The target was a proteinase inhibitor I42 chagasin domain-containing protein from Flavobacteriaceae.

Target sequence: MLSIGLVTIGCGRPITKNDNGRIIELSEDDVFTIKLKEPVQSEYEWSIVSKNNHIKLTEPIIRNDTDISTEFTFEFKTVGTGEDFLKLVYTNGPFIKDSFELRVIVGTIGRIEANER

Starting minibinder sequence: DEDEEEAENVNYRDPLIRSHFYKNLGQWYAKTGDQKKFIKAIGNVLRGVAKSEKLAKEYKERVKKFVEENPGDLEAIMAEVKRTVDEAIAAN

The predicted pose of the binder on its target:
Amino acid sequence: MLSIGLVTIGCGRPITKNDNGRIIELSEDDVFTIKLKEPVQSEYEWSIVSKNNHIKLTEPIIRNDTDISTEFTFEFKTVGTGEDFLKLVYTNGPFIKDSFELRVIVGTIGRIEANER
Amino acid sequence: DEDEEEAENVNYRDPLIRSHFYKNLGQWYAKTGDQKKFIKAIGNVLRGVAKSEKLAKEYKERVKKFVEENPGDLEAIMAEVKRTVDEAIAAN
């Protein structure tokens, strides 16, 4: 059965690199955030390489630089029931330095909320 | 030299990753013509999919020779890159 604990644990907190390869389960019209922290490297960017039908960015990718790190923030909203395989890559031109993947399952609102109880 | 950049958690056996790589590589090479970095980027992928470092280097040299023999023929070059990577994956 799917990782019910991921839905419970993922509520409210950002998804990070530690969640790479995990499965999350959300309701329709739900939101989630991915935050990917990197060493300061002005040339590399995180971007989406997957084609997704059940999650959408709600705003442009946010890049926040500090003296010692760069953090990329992705804000997503779920749309319609179904399953998406989200894949992100950290690239500079043809060079890929890292990747991130997340399986996202979007269920109906009533069923997900009932299970959280 | 050839291992200046370290890739982490990149699964080049994933077709989505490769498709994105080929698109970016082709567009980038068309703009820059930088053969040295072109071959380096392909070498990184080959190290990620070939059975051994020795085989990865042999495939990389095959691509390099093809590029030298077919200058300016981007379509043929990219087809050879894809064919070589596919061969490396299948042999593993």
């Amino acid at each position: 059965m799917l990782s019910i604990g991921l839905v419970t644990i993922g509520c409210g907190r950002p998804i990070t690199k530690n969640d790479n390869g995990r499965i999350i389960e959300l309701s329709e019209d739900d939101v989630f955030t991915i935050k990917l922290k990197e060493p300061v490297q002005s040339e590399y960017e995180w971007s989406i390489v997957s084609k997704n039908n059940h999650i959408k960015l709600t705003e442009p990718i946010i890049r926040n630089d500090t003296d010692i790190s760069t953090e990329f923030t992705f804000e997503f909203k779920t749309v319609g029931t179904g399953e998406d395989f989200l894949k992100l890559v950290y690239t500079n031109g043809p060079f890929i330095k890292d990747s991130f993947e997340l399986r996202v399952i979007v269920g109906t609102i009533g069923r997900i909320e009932a299970n959280e109880r | 030299d050839e291992d200046e950049e370290e890739a982490e958690n990149v699964n080049y056996r994933d077709p989505l990753i490769r498709s994105h790589f080929y698109k970016n590589l082709g567009q980038w090479y068309a703009k820059t013509g930088d053969q040295k970095k072109f071959i380096k980027a392909i070498g990184n992928v080959l190290r990620g999919v070939a059975k051994s470092e020795k085989l990865a280097k042999e495939y990389k040299e095959r691509v390099k020779k093809f590029v030298e023999e077919n200058p300016g023929d981007l379509e043929a070059i990219m087809a050879e890159v894809k064919r070589t990577v596919d061969e490396a994956i299948a042999a593993n």

All structures and binding outcomes described here came from prediction, and none was measured.

The first variant carried E8P, in helix 1 of the binder. E8 had made a backbone-to-backbone hydrogen bond with the target's K97, while its side chain lay near the like-charged target residue D98. With E8P applied, binding was predicted to stay about the same, so the starting design remained the parent, the best design so far. P8 made no stable contact with the target. Proline cannot donate a backbone hydrogen bond, but it also carries no charge. Either the bond mattered little, or relief from repulsion made up for losing it.

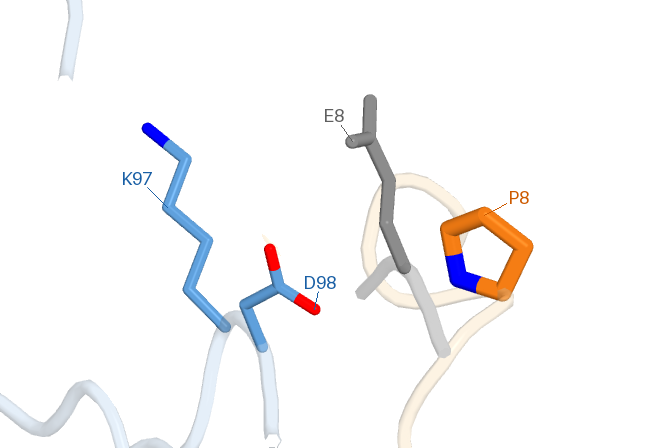
E8P near the target's K97 and D98, with the old side chain in gray, the new one in orange and target residues in blue. In every panel, a dashed line is a polar contact in that particular model; the text follows the consensus of the predictions, so the two can differ.

E5D shortened an acidic side chain in helix 1 that had no lasting contact with the target. The variant was thought to be about as able to bind as the parent and was not kept. D5 also stayed clear of the target. The binder's neighboring E4 gained a hydrogen bond to the target's Y44, with no evident benefit.

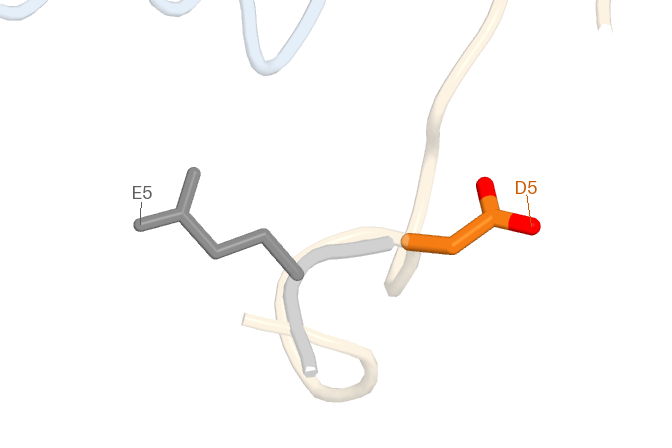
E5D, with the old binder laid onto the new pose and no target residue near enough to draw.

F21L was evaluated in helix 2, where F21 had rested against the target's loop residue P94. This binder was predicted to bind far more weakly than the parent. L21 lay against the target's I96 instead, and the binder's V10 and I17 picked up contacts with the target's K97 and V89, respectively. Aromatic rings stack well on proline, and the likely explanation was that leucine could not replace that flat surface, even with the added contacts elsewhere.

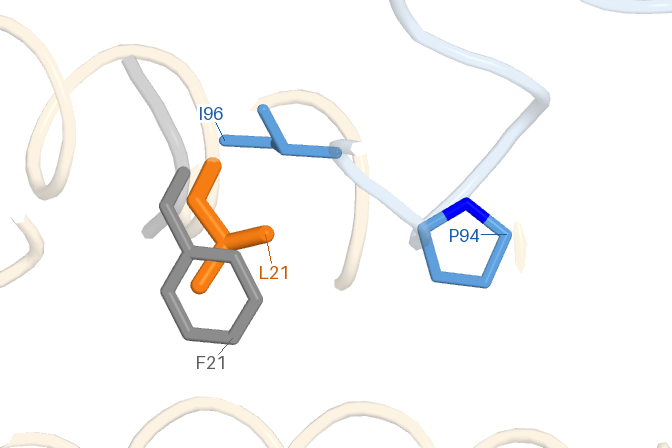
F21L with the target's P94 and I96.

D14N changed the loop leading into helix 2. D14 had packed against the target's K87 and formed a salt bridge with it, while also sitting near the target's acidic E101. With this swap, predicted binding weakened drastically. The variant could not be placed on the target with confidence, so its contacts were unknown. Asparagine is nearly the same shape as aspartate but is neutral, which suggested that the charge pairing with K87 was worth much more than any repulsion from E101 cost.

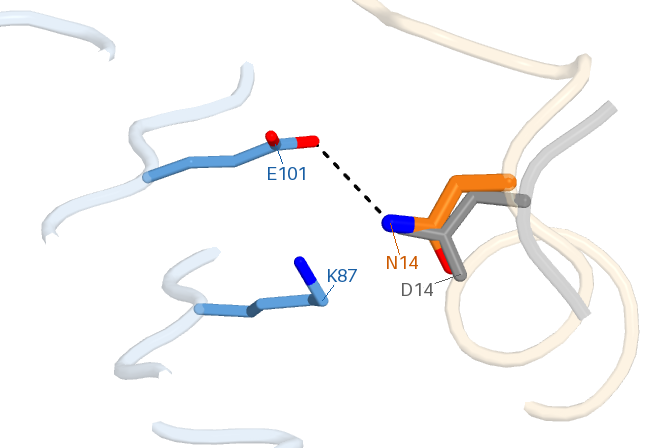
D14N with the target's K87 and E101.

E5I put a branched hydrophobic side chain in place of the binder's E5, which had not engaged the target. The variant was expected to bind about as well as the parent, which stayed in place. I5 found no target contact either. The binder's Y12 lost its hydrogen bond to the backbone of the target's I96, so that bond appeared to be dispensable.

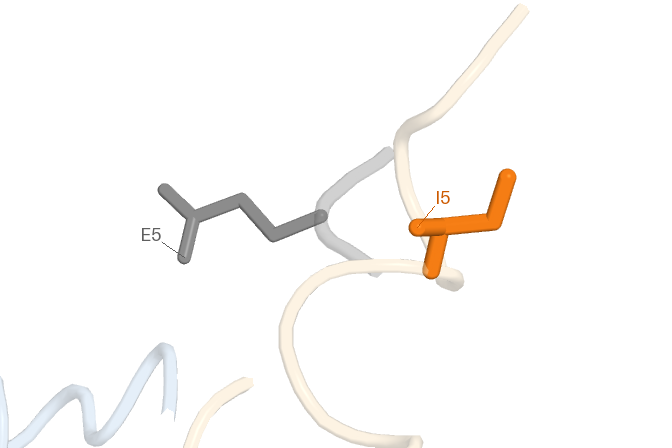
E5I, with the old binder laid onto the new pose and no target residue within drawing range.

D14R reversed the charge of the loop aspartate that had paired with the target's K87 and lain near its E101. The resulting binder was computed to bind far more weakly than the parent. R14 formed a salt bridge with E101 but brought a positive charge close to K87. The binder's F21 and L25 both lost their packing on the target's P94, although its N24 gained a hydrogen bond to the backbone of the target's G93. Together with D14N, this suggested that position 14 needed a negative charge facing K87, and that pairing with E101 was no substitute.

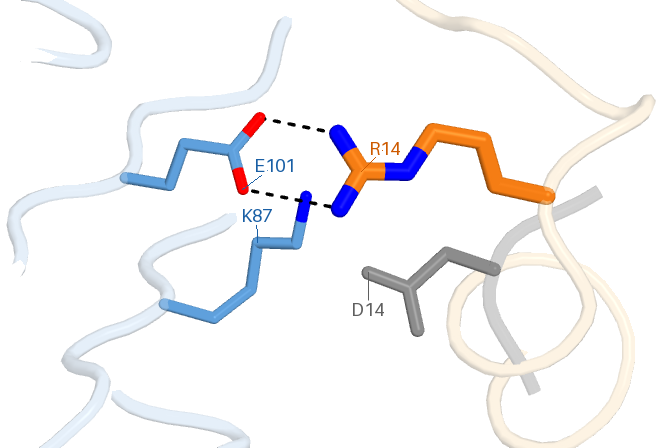
D14R with the target's K87 and E101.

E6L/I17R combined swaps in helices 1 and 2. E6 had only grazed the target's K97, and I17 had made light contact with the target's V49, V89 and I96. With both applied, binding was predicted to fall sharply. No reliable bound arrangement emerged. A long, charged arginine would plausibly fit badly among those three hydrophobic residues, but neither swap was tested alone, so the loss could not be assigned to one of them.

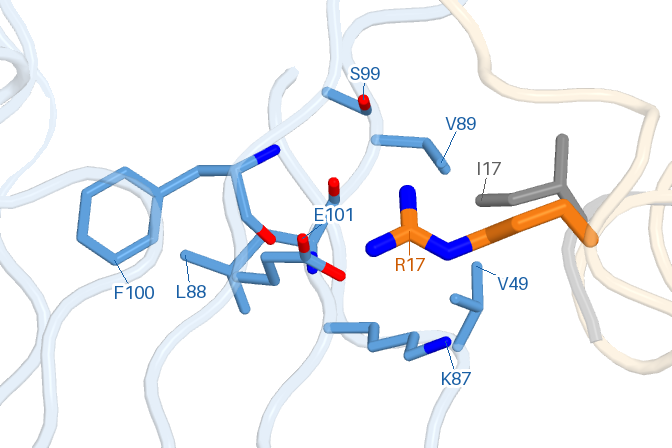
I17R, with the variant laid onto the earlier design's pose, beside the target's V49, K87, L88, V89, S99, F100 and E101.

E5L returned to the helix 1 glutamate that had no regular partner on the target. The variant was thought to leave the binder less able to bind than the parent. L5 made no stable target contact, and the contacts did not explain the decline. Since isoleucine had been tolerated here, hydrophobicity alone was not a sufficient explanation either.

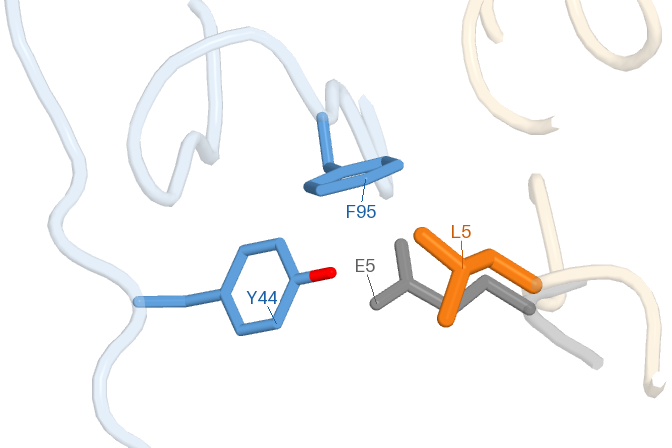
E5L with the target's Y44 and F95.

I17V trimmed one carbon from the helix 2 residue that had brushed the target's V49, V89 and I96. This binder was predicted to bind more weakly than the parent. V17 still lightly touched V89 and I96 but no longer reached V49. Elsewhere, the binder's L16 gained contact with the target's S50, and its N24 hydrogen-bonded to the backbone of the target's G93. The smaller side chain probably filled the hydrophobic patch less well, so even the light contacts of I17 seemed to count.

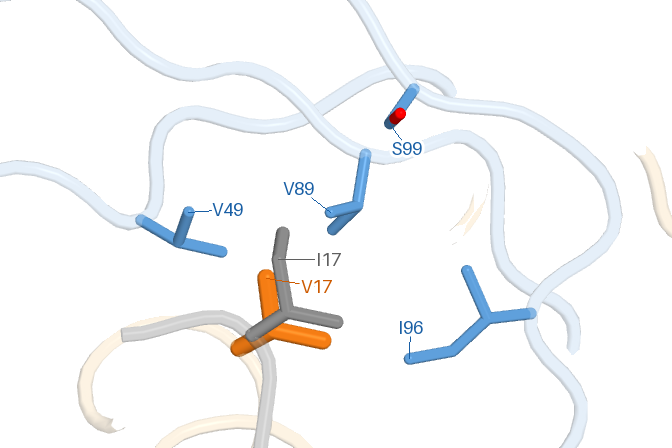
I17V with the target's V49, V89, I96 and S99.

A41R was made in helix 3, where the small A41 had sat against the target's P94 and F95. With the swap in place, binding was expected to be far weaker. The prediction settled on no trustworthy pose. An alanine in contact with two target residues implies a close approach of the helix, and there was probably no room for arginine or its charge at this nonpolar spot.

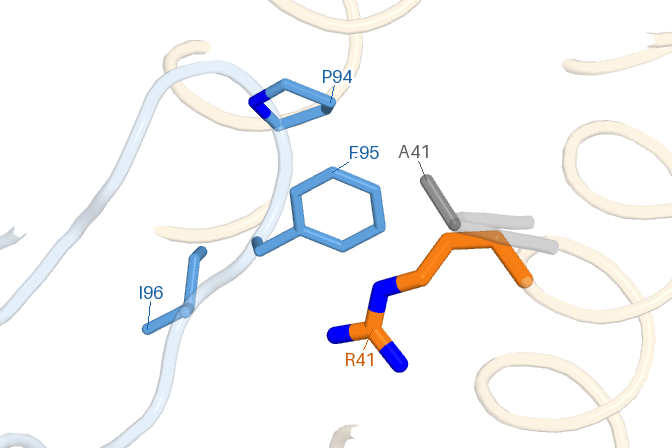
A41R with the target's P94, F95 and I96.

W28F/K40R changed two residues facing the same stretch of the target. W28, in helix 2, had packed against the target's P94, and K40, in helix 3, against its F95. The variant was thought to be better able to bind, and it became the parent. F28 kept the contact with P94, and R40 kept the one with F95. The binder's N24 now both packed against the target's G93 and hydrogen-bonded to its backbone.

The smaller ring at position 28 may have let helix 2 settle closer to the target loop, and arginine's flat, charged end is well suited to an aromatic neighbor such as F95. Because the swaps came together, neither could be credited alone. The N24 hydrogen bond was also no guarantee of improvement, having appeared with D14R and I17V too.

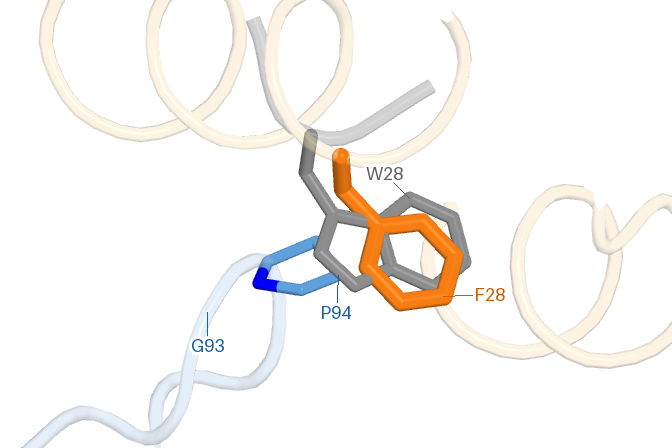
W28F with the target's G93 and P94.

E8K/L25A was evaluated on the new parent. E8 had made its backbone hydrogen bond with the target's K97, and L25, in helix 2, had lain against the target's P94. This binder was predicted to bind about as strongly as the parent, and the swaps were not carried forward. K8 had no persistent target contact, and A25 only skimmed P94. The binder's N9 lost its backbone-to-backbone hydrogen bond with the target's S99, its N24 no longer packed against the target's G93, and its D14 was no longer close to the target's E101. As with E8P, the bond at position 8 looked expendable. L25 may also have been a minor contributor, though one swap could have masked the other.

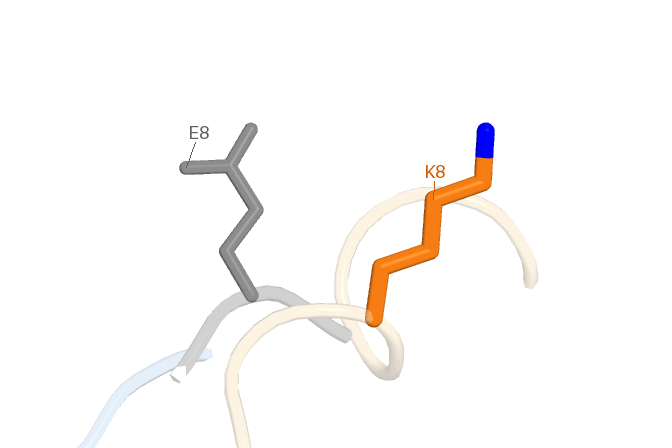
E8K, with the old binder laid onto the new pose and no target residue close enough to show.

K37R replaced a helix 3 lysine that had rested on the target's F95. With it applied, predicted binding was essentially unchanged, and the parent was retained. R37 packed against F95 as well. Both side chains are long and positively charged, and either seemed able to cover this part of the ring.

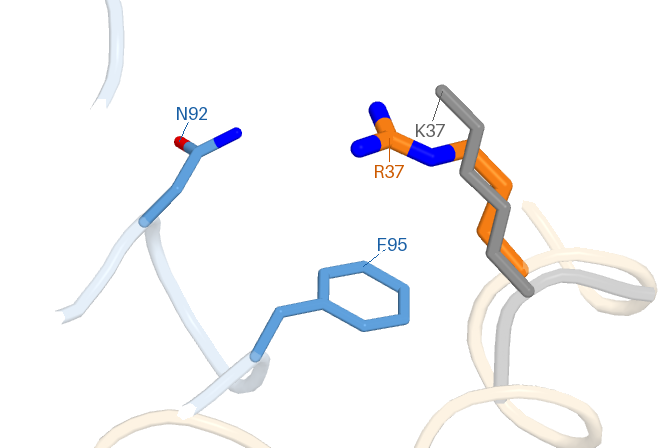
K37R with the target's N92 and F95.

L16D put an acidic residue into helix 2, where L16 had packed against the target's K87. The variant was expected to bind better than the parent and took its place. D16 kept the contact with K87, added a salt bridge to it, and also packed against the target's V49. The binder's N9 lost its backbone-to-backbone hydrogen bond with the target's S99. Leucine could offer the lysine only nonpolar contact, whereas aspartate complemented its charge. The gain probably came from giving K87 a second acidic partner alongside the binder's D14, in keeping with the earlier results at position 14.

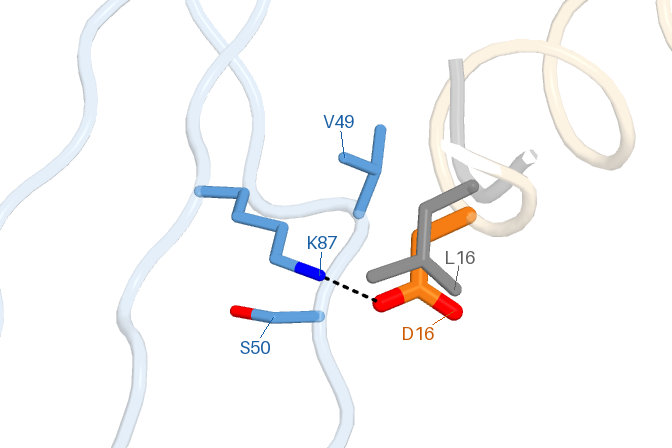
L16D with the target's V49, S50 and K87.

Q35V swapped a helix 3 glutamine that had made no regular contact with the target. This binder was computed to bind about as strongly as the parent, and the swap was dropped. V35 did not engage the target either, which probably explained the lack of effect.

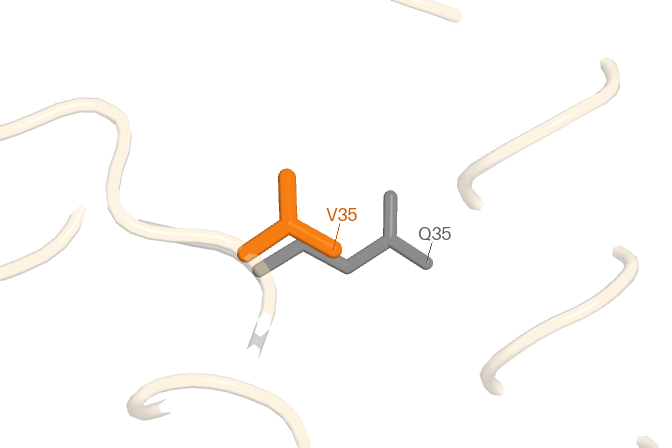
Q35V, with no target residue near enough to be drawn.

K51A removed a positive charge from a binder loop, where K51 had formed no lasting target contact. With K51A applied, binding was predicted to remain much the same, so the parent stood. A51 likewise stayed off the target, and the charge at this position appeared to matter little.

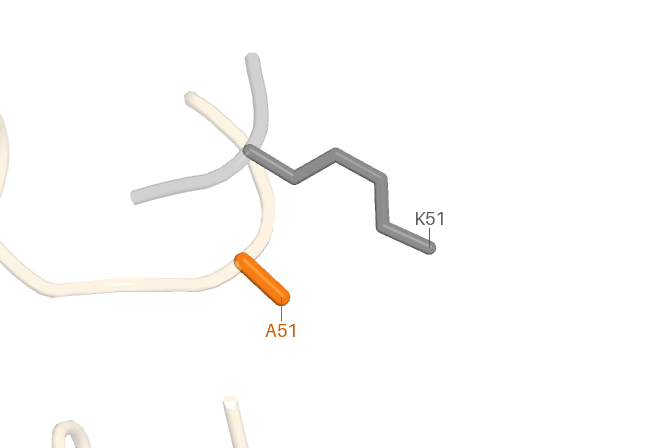
K51A, with no target residue close enough to appear.

The best design overall was the starting binder with L16D/W28F/K40R. It was predicted to bind better than the start, and its interface was modelled with confidence.

Final sequence: DEDEEEAENVNYRDPDIRSHFYKNLGQFYAKTGDQKKFIRAIGNVLRGVAKSEKLAKEYKERVKKFVEENPGDLEAIMAEVKRTVDEAIAAN

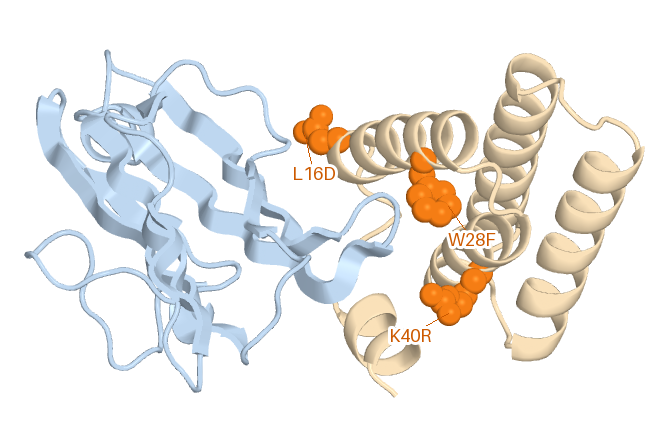
The whole final complex, with the target in pale blue, the binder in pale orange and the side chains that differ from the start as orange spheres.

Taken together, the predictions favored a binder that met the target's K87 with negative charge. Aspartates at binder positions 14 and 16 both formed salt bridges with it, and a neutral or positive residue at 14 was strongly disfavored. On the target's neighboring hydrophobic patch of V49, V89 and I96, the favored design placed V10, Y12, I17 and H20, with isoleucine preferred to valine at 17.

Around the target's G93, P94 and F95, the predictions favored aromatic rings against the proline, notably the binder's F21, and a small residue at 41. F28 and R40 were favored as a pair, lysine and arginine served equally at 37, and the binder's N24 bonded to the G93 backbone. Leucine at 21 and arginine at 41 were swaps to avoid, as was the E6L/I17R combination. The swaps tried at binder positions 5, 8, 35 and 51 brought no predicted gain, and individual hydrogen bonds from the binder's N-terminal stretch seemed to matter less than the charge pairing at K87 and the close fit around P94.